Student: A loop glutamate stands out at this site on the peptidoglycan binding-like domain-containing protein from Campylobacterales.

The target is: MKQREAKVSFQALSMGESGTMVYIVQKILNTIGYELKEDGIFSFKTQKAVKEFQETKDTLLVDGIVGYKTMKAIDEMSSISQIDK

The starting antibody Fv is: VH: EVQLVESGGGLVQPGGSLRLSCAASGFTISSFYMSWVRQAPGKGLEWVSLISQKGSTYYADSVKGRFIISRDNSKNTLYLQMNSLRAEDTAVYYCARSLVYTTLRVWGQGTTVTVSS VL: DIQLTQSPSFLSASVGDRVTITCRASQGEGFRRAWYQQKPGKAPKLLIYGASNLASGVPSRFSGSGSGTEFKLTISSLQPEDFATYYCQQGYSPSDTTFGQGTRLEIK

Predicted structure:
């Protein structure tokens, strides 16, 4: 029996998923300049943008998956984008 | 106030070297892509080089092996070391800031490099 | 080795005209698409990012659109201050970005 203590964590988003959280990620990435269709579908273009964003940060794995650390970093950069407009 | 100020341009002979500086104020350069873009007299914009937030460097084929982009985060300054200069490198050189690898939102006013005998 | 071709390269138009400048990639659809305005003796100014979003302080008469290998800048009603040179930009990666050759827009 595999039993690992579950930590409270952000529910990760990845390729093939869809829904409101994917739409929100796409919208936030677009304020940074990533040019995504805001359709709530985590497609190849969404994954490419997530990988490109992760490449810009030393603290992130480049896996194309929006976990807690990636989502936090995207949110922080969106705040900078508001100033950079 | 966000500002970029280029310096270090001048007249140089073919085969010579020159280092351009771009002093940034009002923001931390390591939080952004930083780019060099040039414009030859009467010509269009040409992307030259960029450095990512974490320090990865990228070059146009026309300058690869001759130019070196770098930065000094403690001085908040971007550099372009230009070696083996040619007449076709004559241009106004701009530094620019962006959040993605295009979309150059903040530009300096440029520094002029003239490569001539 | 991707080229961006703007059309037209030169455009003569009157104040009040609607104009469209097209940028076309030589290969597949590019990313992170932008438009710039440049006046003589000045640095370029960002107009449009993400193909269709207005940069801060850009008048609403400017708009961007695009899909596939083409994207366009439209000025719905030309003003005297809009006579300038316009450049498109896109990339496929940080190592593969390029500008169009420019479109000079002059008063007729």

What meets that glutamate?

Tutor: Target Glu35 meets light Arg32 and light Arg33. Numbering runs sequentially along each chain, and residues not marked heavy or light are the target's. All structures and binding effects here come from computation rather than measurement.

Student: Round one combines heavy Y101W, heavy T102P and light N53R. What happens?

Tutor: Of the originals, only heavy Tyr101 has a steady contact, hydrogen-bonding to Glu52. Predicted affinity is much higher, making this the current lead. Heavy Trp101 keeps that bond, heavy Pro102 makes no lasting contact, and light Arg53 gains a Glu38 salt bridge and a hydrogen bond to Asn30's backbone, despite nearby Lys27. Those additions plausibly help, but no substitution is isolated.

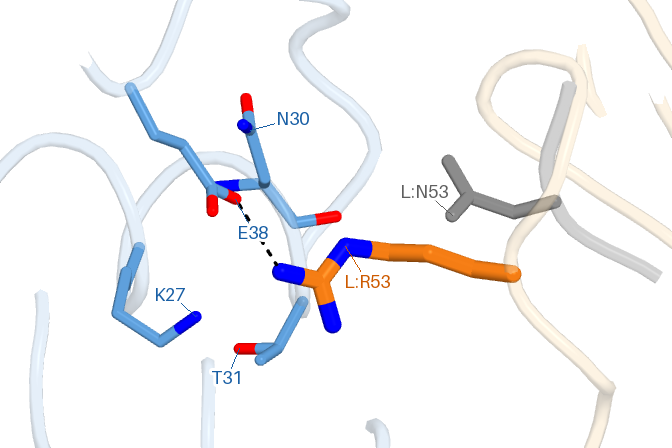
Light N53R (old side chain gray, new orange) with target Lys27, Asn30, Thr31 and Glu38 (blue). Only one of the repeated predictions is pictured each time, with dashes for its possible hydrogen bonds; the discussion ignores those that don't recur across predictions.

Student: What about heavy S31F, heavy V100T and light Y49W?

Tutor: Heavy Ser31 grazes Met77, heavy Val100 rests against Ile32, Gly33 and Tyr34, and light Tyr49 hydrogen-bonds to Thr31's backbone. Predicted binding is greatly reduced. The phenylalanine adds nothing, the threonine loses Ile32, and the tryptophan loses the hydrogen bond. Added polarity at a hydrophobic patch and the missing tyrosine hydroxyl may both contribute.

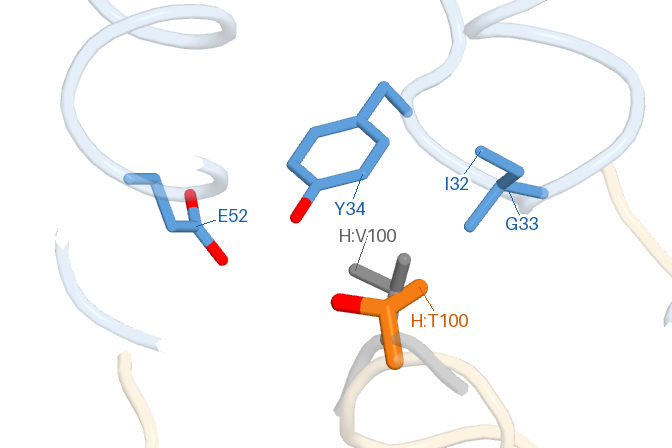
Heavy V100T with target Ile32, Gly33, Tyr34 and Glu52.

Student: And heavy Y33R with light R33N and A51Y?

Tutor: Heavy Tyr33 lies against Thr56. Light Arg33 holds Glu35 through a salt bridge and a backbone hydrogen bond, while light Ala51 just brushes it. Predicted affinity is far lower, with no reliable placement of the antibody. Losing the charge pair is one possible cause.

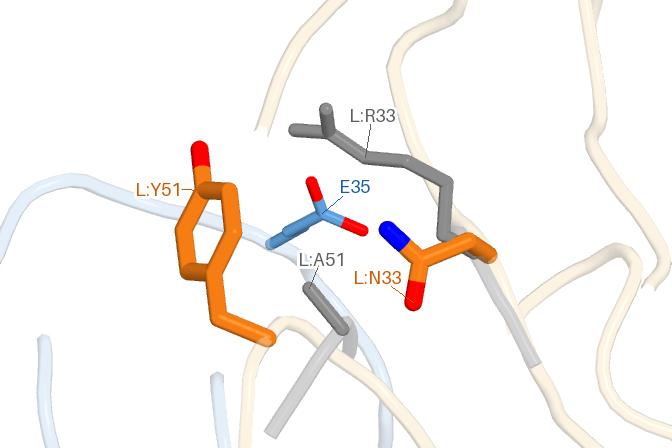
Light R33N and A51Y with target Glu35.

Student: What does light R33P do alone?

Tutor: It replaces that same partner of Glu35 and is predicted to diminish binding sharply. The pose is too uncertain to read, but proline has neither a positive charge nor a backbone NH, so both interactions probably suffer.

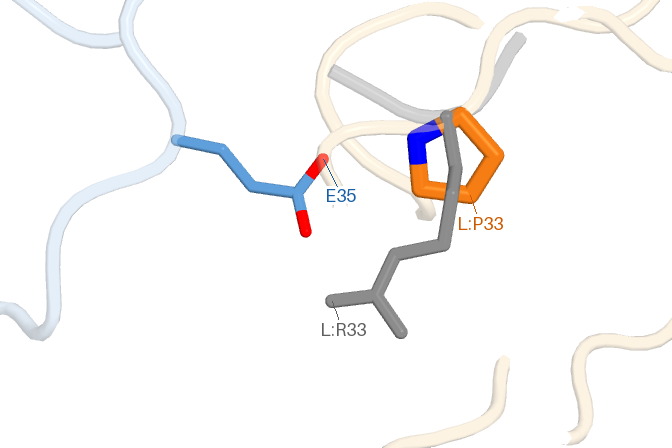
Light R33P with target Glu35.

Student: How about heavy Q53S, heavy W101L and light R53K?

Tutor: Heavy Gln53 touches Thr56, heavy Trp101 bonds to Glu52, and light Arg53 engages Asn30, Thr31 and Glu38. Predicted binding is strongly reduced, and no dependable structure emerges. Leucine's side chain cannot hydrogen-bond, which may matter, though the substitutions cannot be separated.

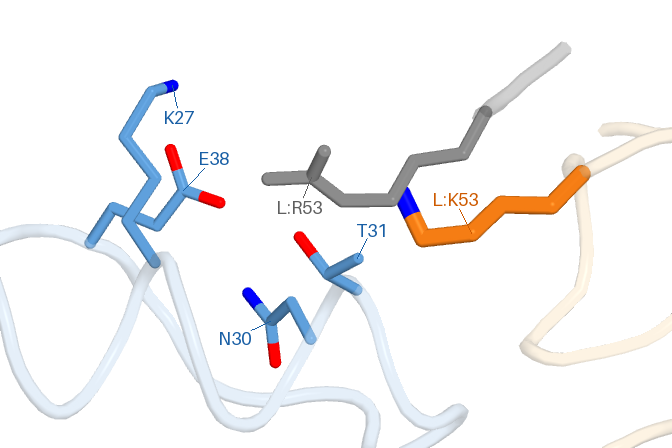
Light R53K with target Lys27, Asn30, Thr31 and Glu38.

Student: What comes of heavy T103I?

Tutor: Heavy Thr103 has no persistent target contact. Predicted binding is improved, and this becomes the current lead. The isoleucine settles against Gly33, and heavy Arg105 gains a hydrogen bond to Ser81's backbone. Glycine leaves its backbone exposed, and a larger nonpolar side chain probably covers it better.

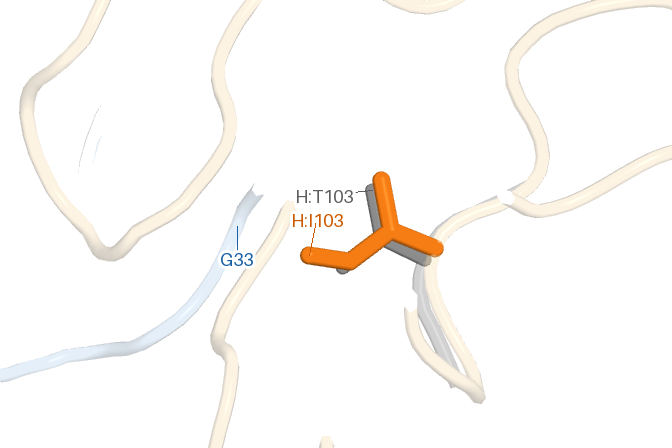
Heavy T103I with target Gly33.

Student: And light D96N?

Tutor: Light Asp96 has no regular partner on the target. Predicted affinity is much lower. The asparagine has none either, while heavy-chain contacts with Ile80, Thr56 and Glu55 disappear. Local contacts don't explain this result.

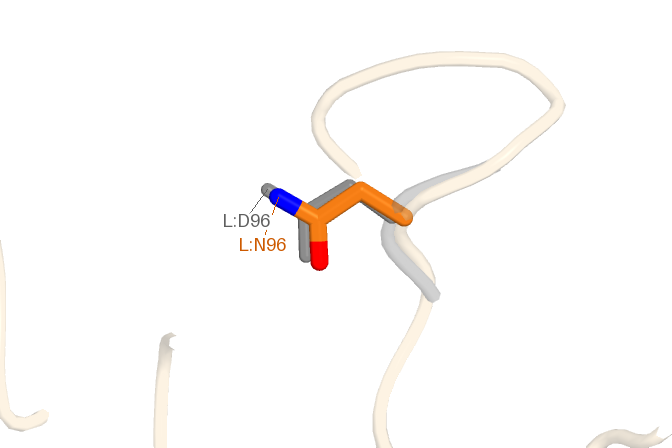
Light D96N, with no target residue near enough to draw.

Student: What follows from light R33S, G50S and S56D?

Tutor: Light Arg33 pairs with Glu35, light Gly50 skims it, and light Ser56 bonds to Gln82's backbone. Together the substitutions are predicted to diminish binding greatly. Light Ser50 gains a bond to Gly33's backbone, but light Ser33 hardly reaches Glu35, and light Asp56 sits beside Asp84. A lost salt bridge and new charge repulsion likely outweigh the gain.

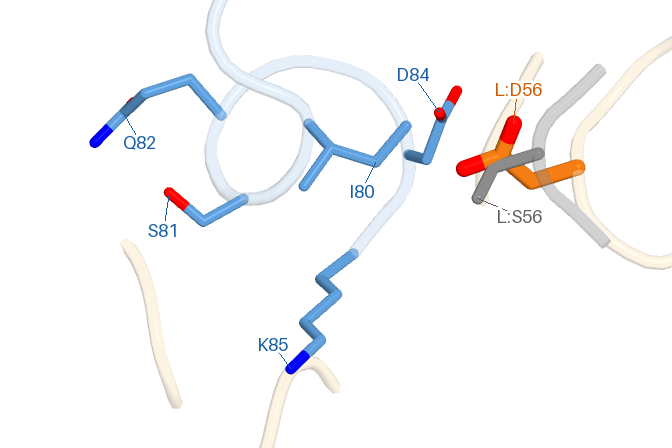
Light S56D with target Gln82, Asp84 and Lys85.

Student: What about light R33P again, now alongside heavy Ile103?

Tutor: The arginine holds Glu35 as before. Predicted affinity is again far lower, without a trustworthy pose. The extra heavy-chain packing apparently cannot compensate.

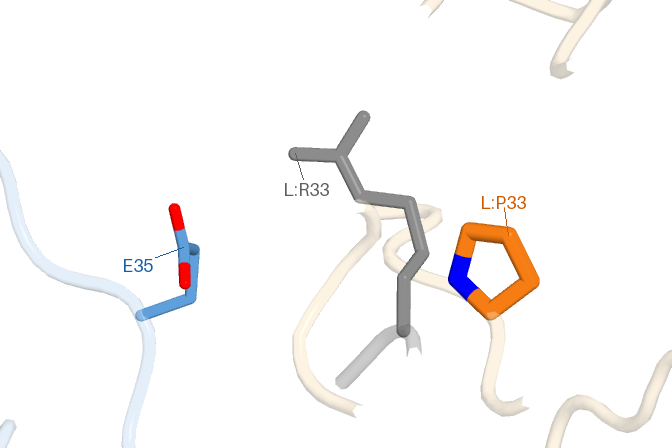
Light R33P beside target Glu35.

Student: How do heavy S56K, heavy L99I and light A51V fare?

Tutor: Heavy Ser56 has no stable contact, heavy Leu99 meets Ile32, Met77 and Ser81, and light Ala51 grazes Glu35. This round is predicted to boost binding, so all three enter the current lead. Heavy Ile99 additionally reaches Ile80, while the other two gain no contacts. Isoleucine's branching may fit this largely hydrophobic patch better, although its contribution isn't isolated.

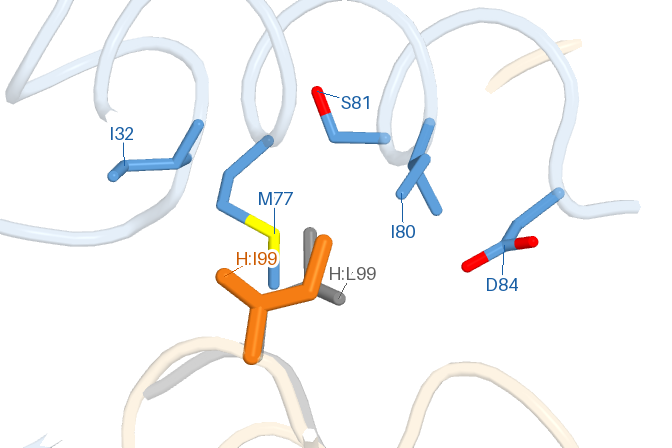
Heavy L99I with target Ile32, Met77, Ile80 and Ser81.

Student: And light R32N?

Tutor: Light Arg32 lies against Tyr34, bonds through its backbone to Glu35, and forms a salt bridge with Glu52. Predicted binding is severely reduced, leaving the pose unresolved. Short, neutral asparagine presumably cannot replace arginine's reach and charge.

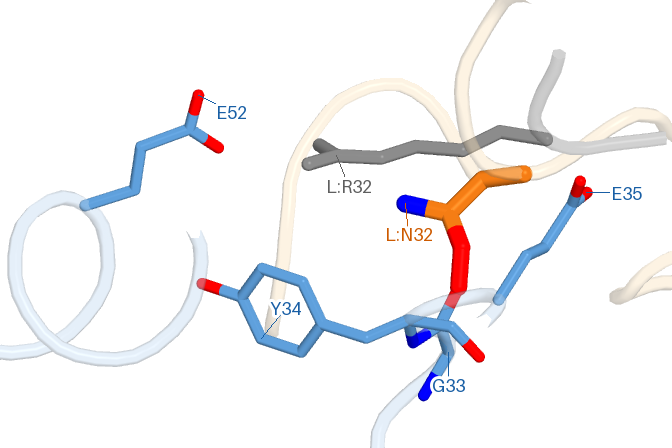
Light R32N with target Tyr34, Glu35 and Glu52.

Student: What does light R53Y change?

Tutor: Light Arg53 touches Asn30 and pairs with Glu38, close to Lys27. Predicted affinity is lower. Tyrosine contacts Asn30 and Thr31 and hydrogen-bonds to Glu38, while heavy Trp101 loses its Glu52 bond. The salt bridge seems worth more than a neutral hydrogen bond, even with a lysine nearby.

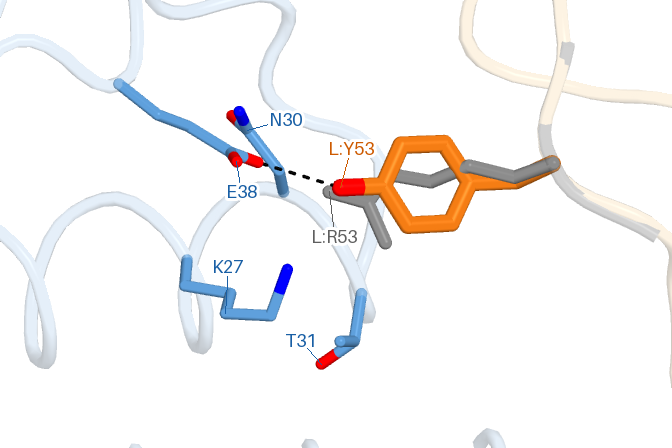
Light R53Y with target Lys27, Asn30, Thr31 and Glu38.

Student: What about heavy I99A with light Y49R and V51T?

Tutor: Heavy Ile99 covers Ile32, Met77, Ile80 and Ser81, light Tyr49 rests on Thr31 and Gly33, and light Val51 brushes Glu35. Predicted binding is greatly reduced. The alanine scarcely reaches its patch, the arginine bonds to the Asn30 and Thr31 backbones without the ring's packing, and the threonine loses touch. Lost packing is a likely shared cause.

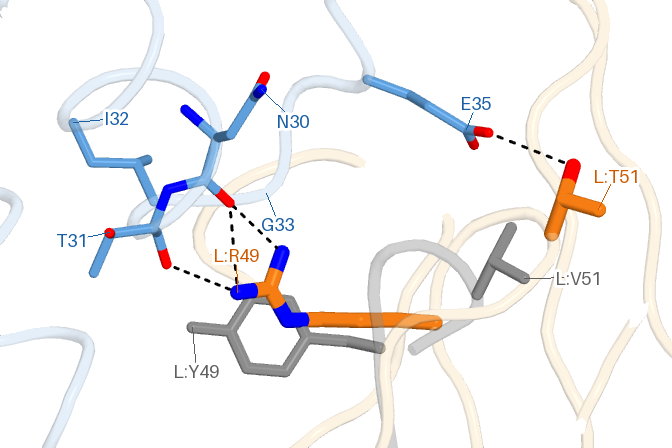
Light Y49R and V51T with target Asn30, Thr31, Gly33 and Glu35.

Student: And heavy I103G?

Tutor: Heavy Ile103 covers Gly33. Removing its side chain is predicted to diminish binding substantially. That contact vanishes, and new light-chain contacts with Glu35 and Lys85 don't make up for it. Isoleucine outperforming both threonine and glycine suggests that nonpolar bulk matters, and glycine may also loosen the loop.

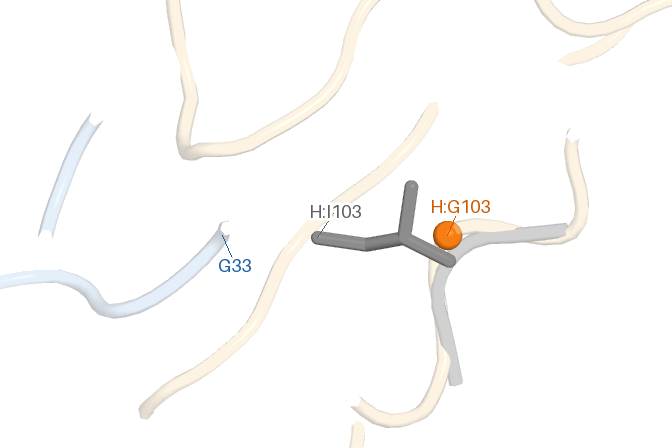
Heavy I103G with target Gly33.

Student: What happens with light S56T?

Tutor: Light Ser56 hydrogen-bonds to Gln82's backbone. Predicted binding is essentially unchanged, so the current lead stays. Threonine keeps the bond, probably through its matching hydroxyl, and its added packing against Gln82 brings no evident benefit.

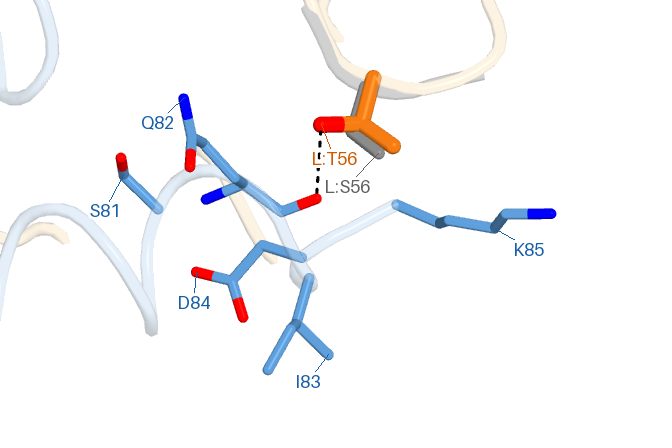
Light S56T with target Ser81, Gln82 and Asp84.

Student: Which design comes out best overall?

Tutor: The round ten design, with predicted affinity far higher than at the start and a confidently modelled interface. It carries heavy S56K, L99I, Y101W, T102P and T103I, plus light A51V and N53R.

Its sequence is: VH: EVQLVESGGGLVQPGGSLRLSCAASGFTISSFYMSWVRQAPGKGLEWVSLISQKGKTYYADSVKGRFIISRDNSKNTLYLQMNSLRAEDTAVYYCARSIVWPILRVWGQGTTVTVSS VL: DIQLTQSPSFLSASVGDRVTITCRASQGEGFRRAWYQQKPGKAPKLLIYGVSRLASGVPSRFSGSGSGTEFKLTISSLQPEDFATYYCQQGYSPSDTTFGQGTRLEIK

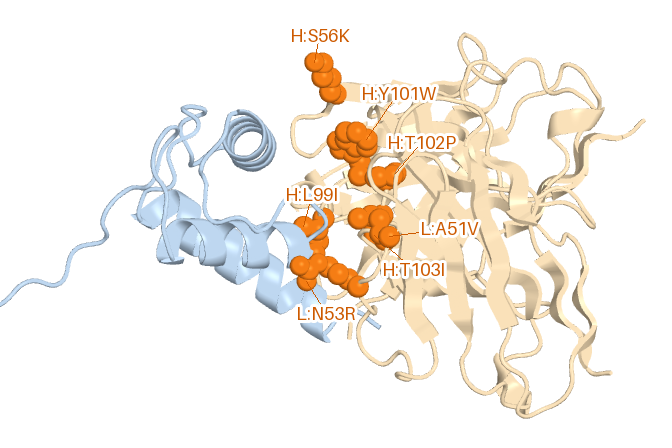
The final complex, with the target pale blue, the binder pale orange and the changed side chains as orange spheres.

Student: So what does this target want from a binder?

Tutor: The predictions favor arginines at light 32, 33 and 53, facing Glu52, Glu35 and Glu38 respectively. They also favor branched nonpolar side chains at heavy 99, 100 and 103, covering Ile32 through Tyr34, Met77 and Ile80. Hydrogen-bonding aromatics appear to suit heavy 101 and light 49, though that evidence comes from combined substitutions, and either serine or threonine serves at light 56. They argue against neutralizing those arginines, shrinking the nonpolar side chains, or swapping light Asp96 for asparagine, and more tentatively against placing an acid beside Asp84.